Student: The target is a bacterial YwqK family antitoxin: MRYTFLMAISLLGAGCSHNDLSEEFNEESSEFVSLNQLQNRGIDGYYVLETDSPYNGEVIDYYENNQIKYRVQIESGFKEGLWISWHQNGQKKNEGNYSNGAKDGLWSHWYKNGNKSNERNWNKGKPHGSVIEWYGNGQRYLEQNFKNGKYDGVFIRWHENGQMMSKVKYQNDQIVEGSENYWNSKGESVDSAAKAIF

The starting antibody Fv, numbered sequentially along each chain, is: VH: QVQLQQSGPEVVKPGASVKMSCKASGYAFSDDDMHWVRQKPGQGLDWIGYIDFDLGKADYDEKFKGKATLTSDTSTSTAYMELSSLRSEDTAVYYCARRGSFFYFGWLFEYWGQGTLVTVSS VL: DIVMTQSPDSLAVSLGERVTMNCKSSQSLYDSKNKVNLLAWYQQKPGQSPKLLIYWASRRASGVPDRFSGSGSGTDFTLTISSVQAEDVAVYYCQQVYKGVTFGGGTKLEIK

This is the structural model for those sequences.
């Protein structure tokens, strides 16, 4: 297993190497620690073992072929700011922001071929706004809409050939009466979700 | 609707290992941690540990270090637990559980899998 | 490590009776940062997974009937069922989340 190495953010000038970081810095930089020297304590997030101190620094991990796997900052024990991850072939895998350990704003995800696989909108860890997912061929698969973690708006599914499979409206997690519409893969209206799968 | 679907029951002999799965489904949930809890027959609940889906980092209660190994596959929203060197006293139901996204702190388990029964007998 | 002790181990009561059960921690569960006690209560009916009932010592989880209430602070906590119903037959567990996770040993509730 490849160890993920952790580094605090530092105010380095040009020319400093990673080897120099752990010895020259104070609170804005820290000693290099391995990922296994952190413990998640739940309420207070990640702590550096034996120091009883919340972790501040970057987390970076790599595949066996040295391709970067992901990177994110941890501030006062919690993920903060930009998350980026990559597939083993170097293509971007997902990207979004954390705020105090919770997903916030737009999160985008891609297949290995570079096509988008989904987009999700978050408000401090709750779904908020749209969620869109695609088949690997680029055709839309799913659209959901949320307001603070509850379904609110249209819920649409598509067949892989691009034909709409279902459309349902929600308000505050409840289906709006009379809003359910279903179609089979030939585009024919049907009266249930089960018949639409065909 | 959020569901945690666990793999089926296992019957094994002492000394064997088992690997079980817990698949999270539901269109509203973020990648959160996955926790594991043991319940021996007629007994209470023991927290085993958790895995952070994004970092791939697991942390364990001390008594399960070396016994349990937690892993994950974020592309399928599936967590795995492997139990090694099984003995008859490891016979139990093993649950996966999730905090859910409503709370930003505290490991309150709002969602639970149905449990995987592991029976270790000769 | 935080030790969680529940009492009594079991109770048998008549329908409609008021029931209390206790949970004690070996150290305070009060979190001054969030100003809450980091304690939860779970209900586990026969053959089912645990279900969250009470969080932060006193707040009911979604869908939990009004007859369930939690109280206490620091090291001493109480779960109360104001009028026991037949469907309340279960084992009740407290849980601390102040440092890691520890469950109490449980209190089994039965109907006479």
């Amino acid at each position: 297993m490849r160890y993920t190495f952790l580094m605090a953010i530092s105010l380095l000038g040009a020319g400093c190497s990673h080897n120099d970081l752990s010895e020259e810095f104070n609170e804005e930089s820290s000693e290099f620690v391995s990922l296994n020297q952190l413990q998640n304590r739940g309420i207070d997030g990640y702590y550096v073992l034996e120091t009883d101190s919340p972790y501040n620094g970057e987390v970076i991990d790599y595949y066996e072929n040295n391709q970067i796997k992901y990177r994110v900052q941890i501030e006062s024990g919690f993920k903060e700011g930009l998350w980026i991850s990559w597939h083993q072939n170097g293509q971007k895998k997902n990207e979004g922001n954390y705020s105090n350990g919770a997903k916030d704003g737009l999160w985008s995800h891609w297949y290995k071929n570079g096509n988008k696989s989904n987009e999700r909108n978050w408000n401090k860890g709750k779904p908020h706004g749209s969620v869109i997912e695609w088949y690997g061929n680029g055709q839309r698969y799913l659209e959901q809409n949320f307001k603070n973690g509850k379904y609110d708006g249209v819920f649409i599914r598509w067949h892989e050939n691009g034909q709409m499979m279902s459309k349902v409206k929600y308000q505050n997690d409840q289906i709006v009466e009379g809003s359910e519409n279903y179609w089979n893969s030939k585009g024919e209206s049907v009266d249930s979700a089960a018949k639409a799968i065909f | 609707q959020v569901q945690l679907q666990q793999s089926g029951p296992e019957v094994v002999k002492p000394g064997a290992s088992v690997k079980m799965s817990c698949k999270a489904s539901g269109y509203a949930f973020s990648d959160d941690d996955m926790h594991w809890v043991r319940q021996k027959p007629g007994q209470g609940l023991d927290w085993i540990g958790y895995i952070d889906f994004d970092l791939g980092k697991a942390d364990y209660d001390e008594k399960f270090k070396g016994k349990a190994t937690l892993t994950s596959d974020t592309s399928t929203s599936t967590a795995y637990m492997e139990l090694s060197s099984l003995r008859s006293e490891d016979t139990a139901v093993y649950y996966c559980a999730r905090r859910g996204s409503f709370f930003y702190f505290g490991w309150l388990f709002e969602y639970w899998g149905q449990g995987t029964l592991v029976t270790v007998s000769s | 490590d935080i030790v969680m002790t529940q009492s009594p181990d079991s109770l048998a009561v008549s329908l409609g009776e008021r029931v209390t059960m206790n949970c004690k921690s070996s150290q305070s569960l009060y979190d001054s940062k969030n100003k809450v006690n980091l304690l939860a209560w779970y209900q586990q009916k026969p053959g089912q997974s645990p279900k969250l009932l009470i969080y932060w010592a006193s707040r009911r989880a979604s869908g939990v009937p009004d007859r369930f209430s939690g109280s206490g602070s620091g090291t001493d906590f109480t779960l109360t069922i104001s009028s026991v119903q037949a469907e309340d037959v279960a084992v009740y567990y407290c849980q601390q989340v102040y440092k890691g996770v520890t469950f109490g040993g449980g209190t089994k509730l039965e109907i006479k």

Where does it sit?

Tutor: Mostly on the target's strands and loops. Heavy-chain CDR-H2 meets target Asn40, Tyr46 and Lys79, while CDR-H3 reaches target Ile43 and the loop around Gly125. All structures and outcomes here are computed, not measured.

Student: The first trial puts isoleucine in place of heavy-chain Phe103 and leucine in place of light-chain Gly100. What happens?

Tutor: Predicted affinity increases, making this the current lead. Heavy-chain position 103 has no steady contact either way. Light-chain Leu100 packs against target Arg41, which glycine did not reach. That added surface may help, though the changes come together.

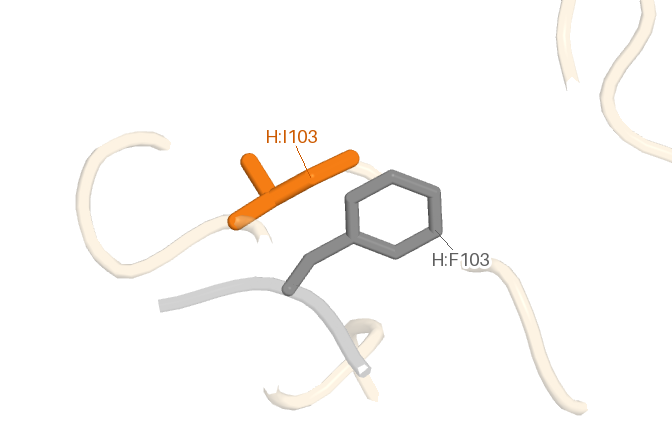
Isoleucine in place of heavy-chain Phe103, with old side chains gray, new ones orange and target residues blue, though none is near enough here. Throughout, dashed lines are the polar contacts of just the one model drawn; the text goes by what most predictions agree on, which may be fewer bonds.

Student: What about aspartate in place of heavy-chain Ser101 and tyrosine in place of light-chain Asp31?

Tutor: The prediction is about level, so the current lead stays. Light-chain Tyr31 packs against target Ile43 and hydrogen-bonds to target Asp44, where aspartate only grazed Ile43. Heavy-chain position 101 loses its contact with target Lys126, so gain and loss may cancel.

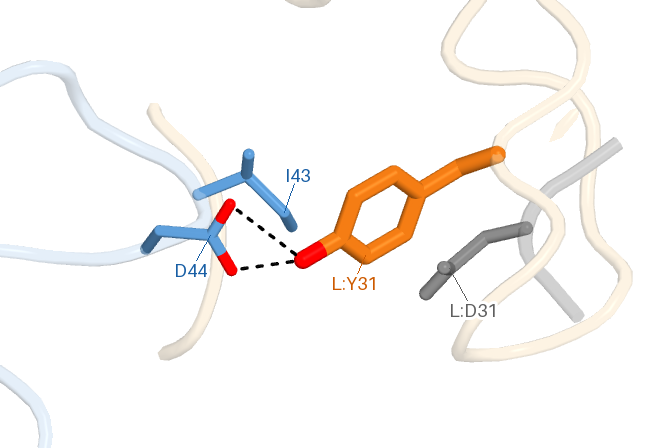
Tyrosine in place of light-chain Asp31, beside target Ile43 and Asp44.

Student: And glycine in place of heavy-chain Asp33, with alanine in place of light-chain Val97?

Tutor: This comes out ahead in the prediction, and both changes are kept. The aspartate only brushed target Asn40, and glycine makes no steady contact; valine and alanine both skim target Ile43. Light-chain Tyr98 now rests against Ile43, but the contacts offer no clear explanation.

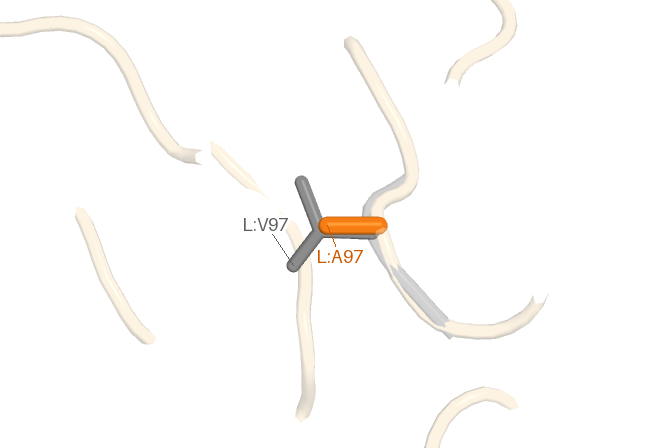
Alanine in place of light-chain Val97, with the old binder overlaid on the new pose.

Student: Glutamate in place of heavy-chain Asp32 and asparagine in place of heavy-chain Asp54?

Tutor: That is a far poorer predicted binder, with no reliable placement on the target. In the current lead, Asp32 forms a salt bridge with target Lys103, and Asp54 with target Lys79. Lengthening one acid and neutralizing the other could disturb both pairings.

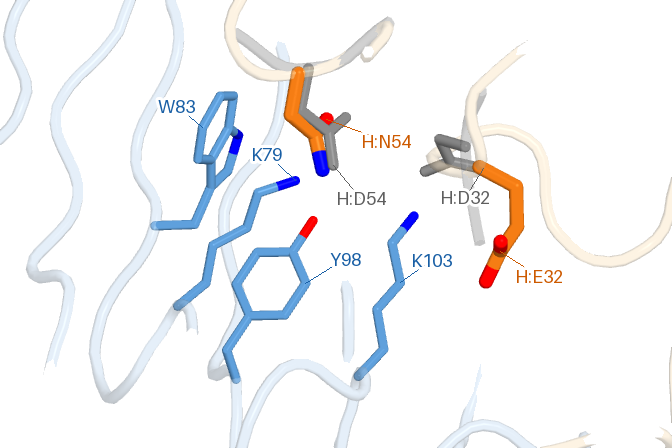
Glutamate and asparagine in place of heavy-chain Asp32 and Asp54, overlaid on the earlier pose near target Lys79 and Lys103.

Student: How about phenylalanine in place of heavy-chain Ala28 and tyrosine in place of heavy-chain Asp32?

Tutor: The predicted effect is positive, and both carry forward. Alanine hardly reached target Trp122, whereas Phe28 lies against target His109, Asn118 and Arg120. Tyr32 trades the salt bridge for packing on Trp122. Heavy-chain Asp54 switches from target Lys79 to Lys103, and heavy-chain Asp31 pairs with Arg120. The rings plausibly cover more surface while neighboring acids satisfy the charges.

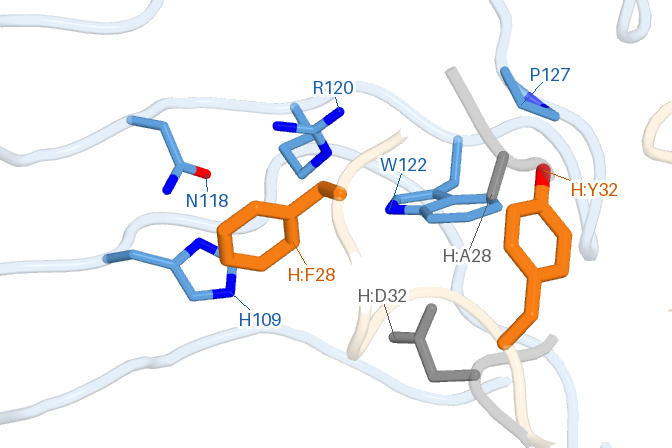
Phenylalanine and tyrosine in place of heavy-chain Ala28 and Asp32, near target His109, Asn118, Arg120 and Trp122.

Student: Isoleucine in place of heavy-chain Gly26 and phenylalanine in place of light-chain Leu38?

Tutor: Predicted affinity decreases, so neither is kept. Position 26 has no steady contact before or after, and both light-chain side chains touch target Ile43. However, heavy-chain Phe28 leaves target His109 and Asn118, and heavy-chain Tyr32 leaves target Trp122. Perhaps replacing the flexible glycine reshapes CDR-H1.

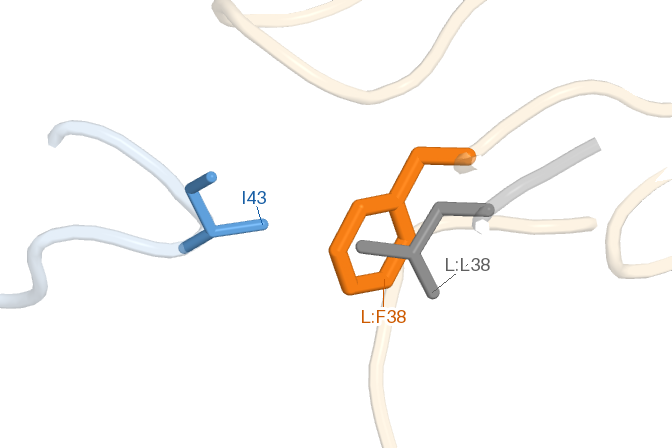
Phenylalanine in place of light-chain Leu38, beside target Ile43.

Student: What does asparagine do in place of both heavy-chain Tyr50 and Asp59?

Tutor: It comes out far behind in the prediction. Tyr50's faint contact with target Asn40 disappears. Asn59 still touches Asn40, but lacks the aspartate's hydrogen bond to its backbone and the packing against target Gln39. That may loosen CDR-H2's hold on this strand.

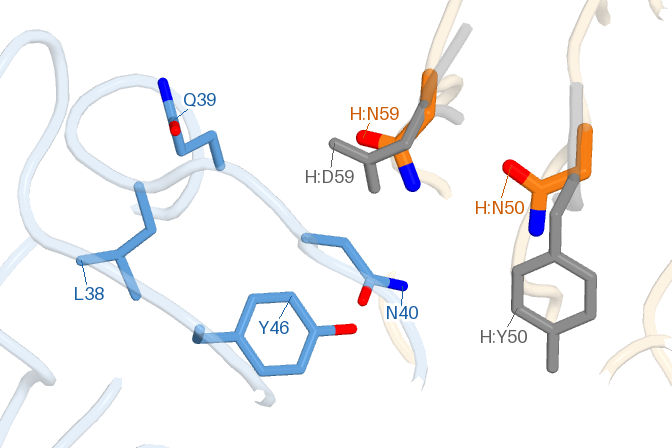
Asparagine in place of heavy-chain Tyr50 and Asp59, near target Gln39 and Asn40.

Student: And arginine in place of both heavy-chain Tyr32 and Asp52?

Tutor: The predicted effect is strongly negative, and no dependable pose emerges. Tyr32 was packing against target Trp122, and Asp52 pairing with target Lys79. Two positive side chains would probably be repelled by this lysine-bearing surface.

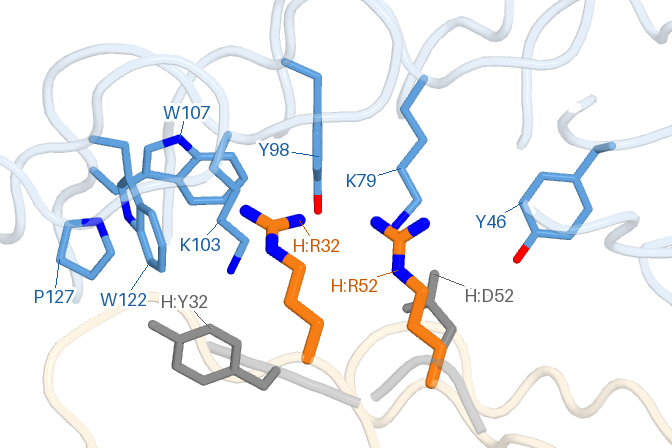
Arginine in place of heavy-chain Tyr32 and Asp52, overlaid on the earlier pose near target Lys79, Lys103 and Trp122.

Student: Glycine in place of heavy-chain Ser30 and tyrosine in place of heavy-chain Asp59?

Tutor: Predicted affinity decreases sharply, and the pose is uncertain. Ser30 only grazed target Lys103, while Asp59 hydrogen-bonded to the backbone of target Asn40. A bulky ring may not fit there, though glycine could also unsettle CDR-H1.

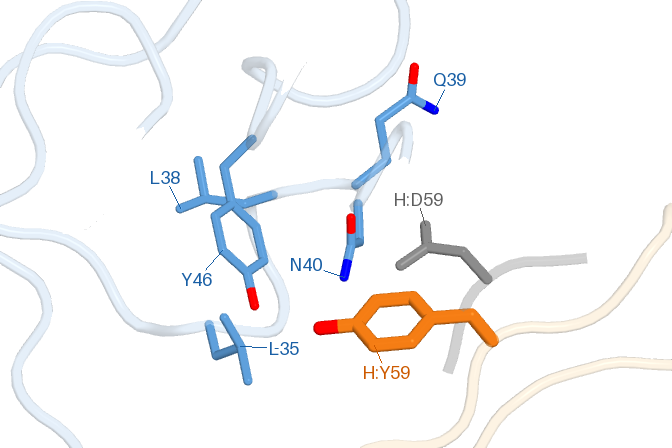
Tyrosine in place of heavy-chain Asp59, near target Gln39 and Asn40.

Student: Asparagine in place of heavy-chain Asp52 and leucine in place of heavy-chain Phe102?

Tutor: This is a much poorer predicted binder. Asn52 loses the salt bridge to target Lys79 and scarcely reaches it. In CDR-H3, Leu102 touches target Gly149, where phenylalanine covered Asn148 and Lys150. Since asparagine is about aspartate's size, the missing charge is a plausible cause, though not isolated.

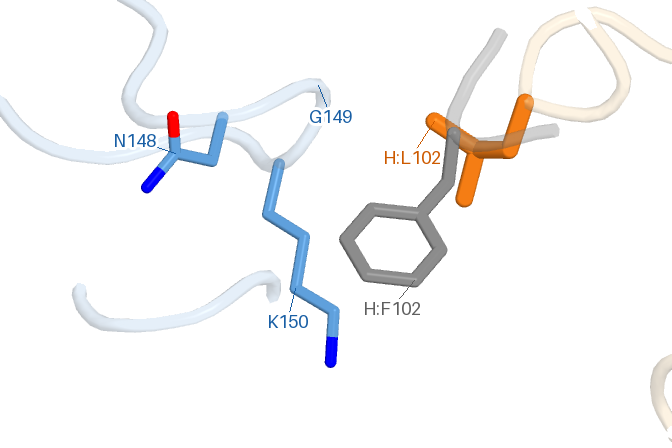
Leucine in place of heavy-chain Phe102, beside target Asn148, Gly149 and Lys150.

Student: What about isoleucine in place of heavy-chain Asp54 and tyrosine in place of heavy-chain Phe105?

Tutor: The pair comes out far behind in the prediction. Either ring at 105 rests on target Ile43. Ile54 keeps contact with target Trp83, but cannot supply the hydrogen bond to target Tyr98 or the salt bridge to Lys103. Heavy-chain Leu55 also loses its backbone hydrogen bond to target Tyr70. Packing alone seems insufficient at 54.

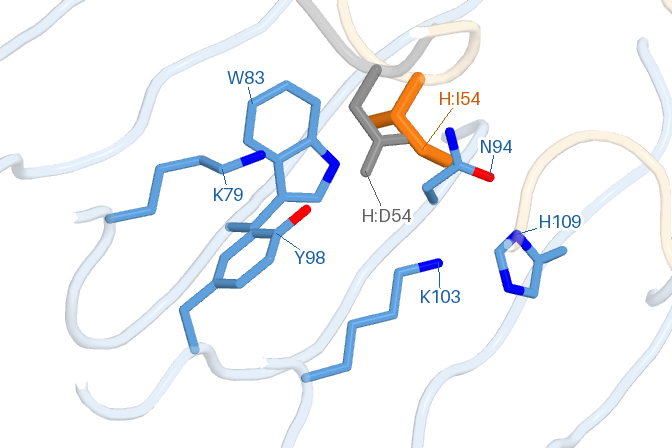
Isoleucine in place of heavy-chain Asp54, near target Trp83, Tyr98 and Lys103.

Student: Threonine in place of heavy-chain Phe102 and tyrosine in place of light-chain Asp31?

Tutor: This is a better predicted binder and becomes the current lead. Thr102 contacts target Gly149 and Lys150 instead of Asn148 and Lys150, and heavy-chain Ser101 gains a hydrogen bond to Gly149's backbone. Light-chain Tyr31 packs against target Ile43, which aspartate only brushed. Threonine may let the loop settle closer, but neither change is tested alone.

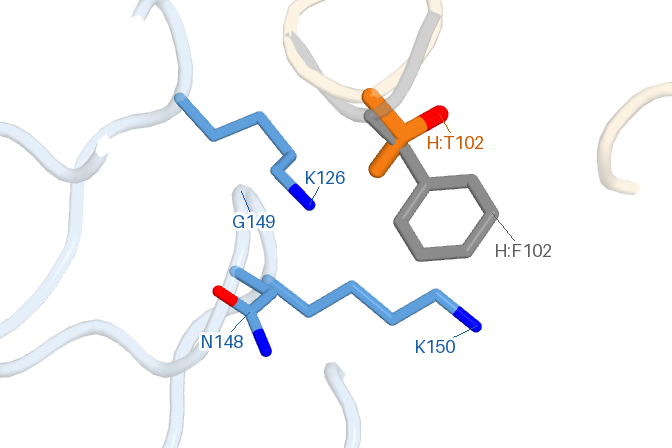
Threonine in place of heavy-chain Phe102, beside target Asn148, Gly149 and Lys150.

Student: Tyrosine in place of heavy-chain Leu55 and asparagine in place of heavy-chain Trp107?

Tutor: Predicted affinity decreases greatly. Tyr55 keeps leucine's packing against target Tyr46, Tyr70, Lys79 and Trp83 and adds Leu35, but loses the backbone hydrogen bond to Tyr70. Asn107 gives up tryptophan's contacts with target Asn40 and Gly42. Crowding at one position and a gap at the other could both contribute.

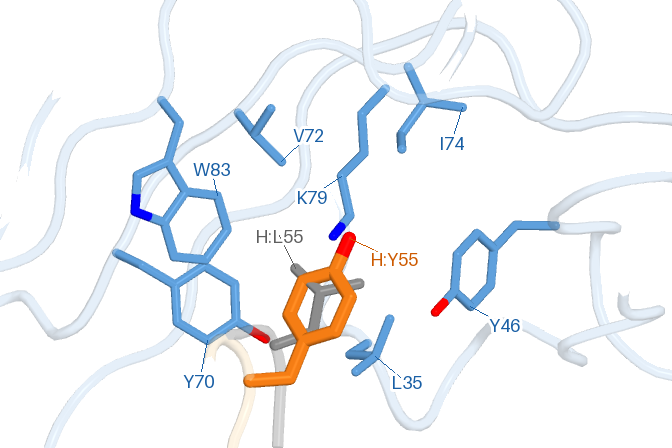
Tyrosine in place of heavy-chain Leu55, among target Leu35, Tyr46, Tyr70, Lys79 and Trp83.

Student: And leucine in place of both heavy-chain Asp31 and Tyr50?

Tutor: The predicted effect is heavily negative. Position 50 barely reaches target Asn40 either way. Leu31 still touches target Trp122 but loses the salt bridge to Arg120, and heavy-chain Phe28 slips off target His109 and Asn118. The charge pair may help position CDR-H1.

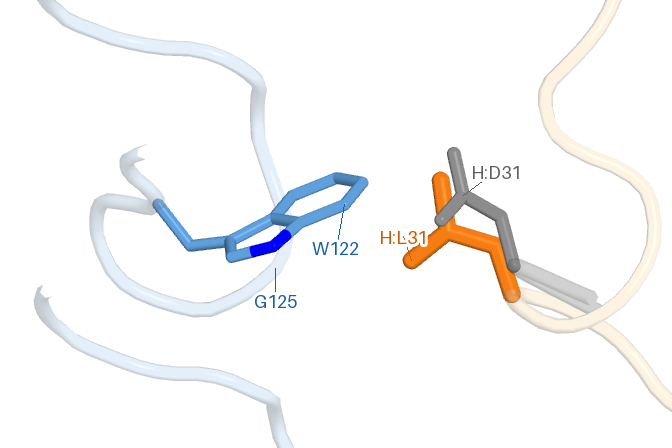
Leucine in place of heavy-chain Asp31, near target Trp122 and Gly125, with the old binder overlaid.

Student: Arginine in place of both heavy-chain Asp31 and light-chain Tyr31?

Tutor: That comes out far behind in the prediction. The light-chain arginine keeps contact with target Ile43 and gains a salt bridge to target Asp44. The heavy-chain arginine loses target Arg120 and Trp122, making no steady contact. Repulsion from Arg120 probably outweighs the new pairing.

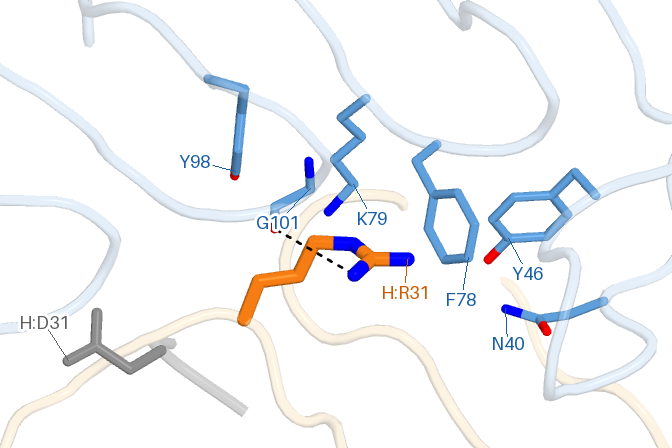
Arginine in place of heavy-chain Asp31, near target Tyr46, Lys79 and Tyr98, with the old binder overlaid.

Student: Which design is best overall?

Tutor: The one from the twelfth trial, a far better predicted binder than the start, with a confidently modelled interface: VH: QVQLQQSGPEVVKPGASVKMSCKASGYFFSDYGMHWVRQKPGQGLDWIGYIDFDLGKADYDEKFKGKATLTSDTSTSTAYMELSSLRSEDTAVYYCARRGSTIYFGWLFEYWGQGTLVTVSS VL: DIVMTQSPDSLAVSLGERVTMNCKSSQSLYYSKNKVNLLAWYQQKPGQSPKLLIYWASRRASGVPDRFSGSGSGTDFTLTISSVQAEDVAVYYCQQAYKLVTFGGGTKLEIK

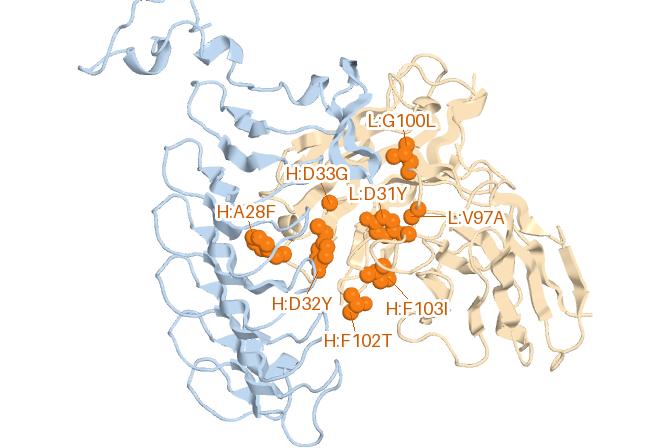
The final complex, with the target pale blue, the binder pale orange and changed side chains as orange spheres.

Student: So what does this target want?

Tutor: The predictions favor acids at heavy-chain 31, 52 and 54, facing target Arg120, Lys79 and Lys103, and aspartate at heavy-chain 59 against Asn40's backbone. Around them, they favor heavy-chain Phe28 near target His109, Leu55 among the target's aromatic rings, Trp107 over target Gly42 and a small Thr102 beside target Gly149. Light-chain Tyr31 and Leu100 add packing on target Ile43 and Arg41.

They argue against neutralizing or reversing those acids, enlarging heavy-chain Gly26 or Leu55, or shrinking heavy-chain Trp107. Since the changes come in pairs, each single-position preference remains an inference.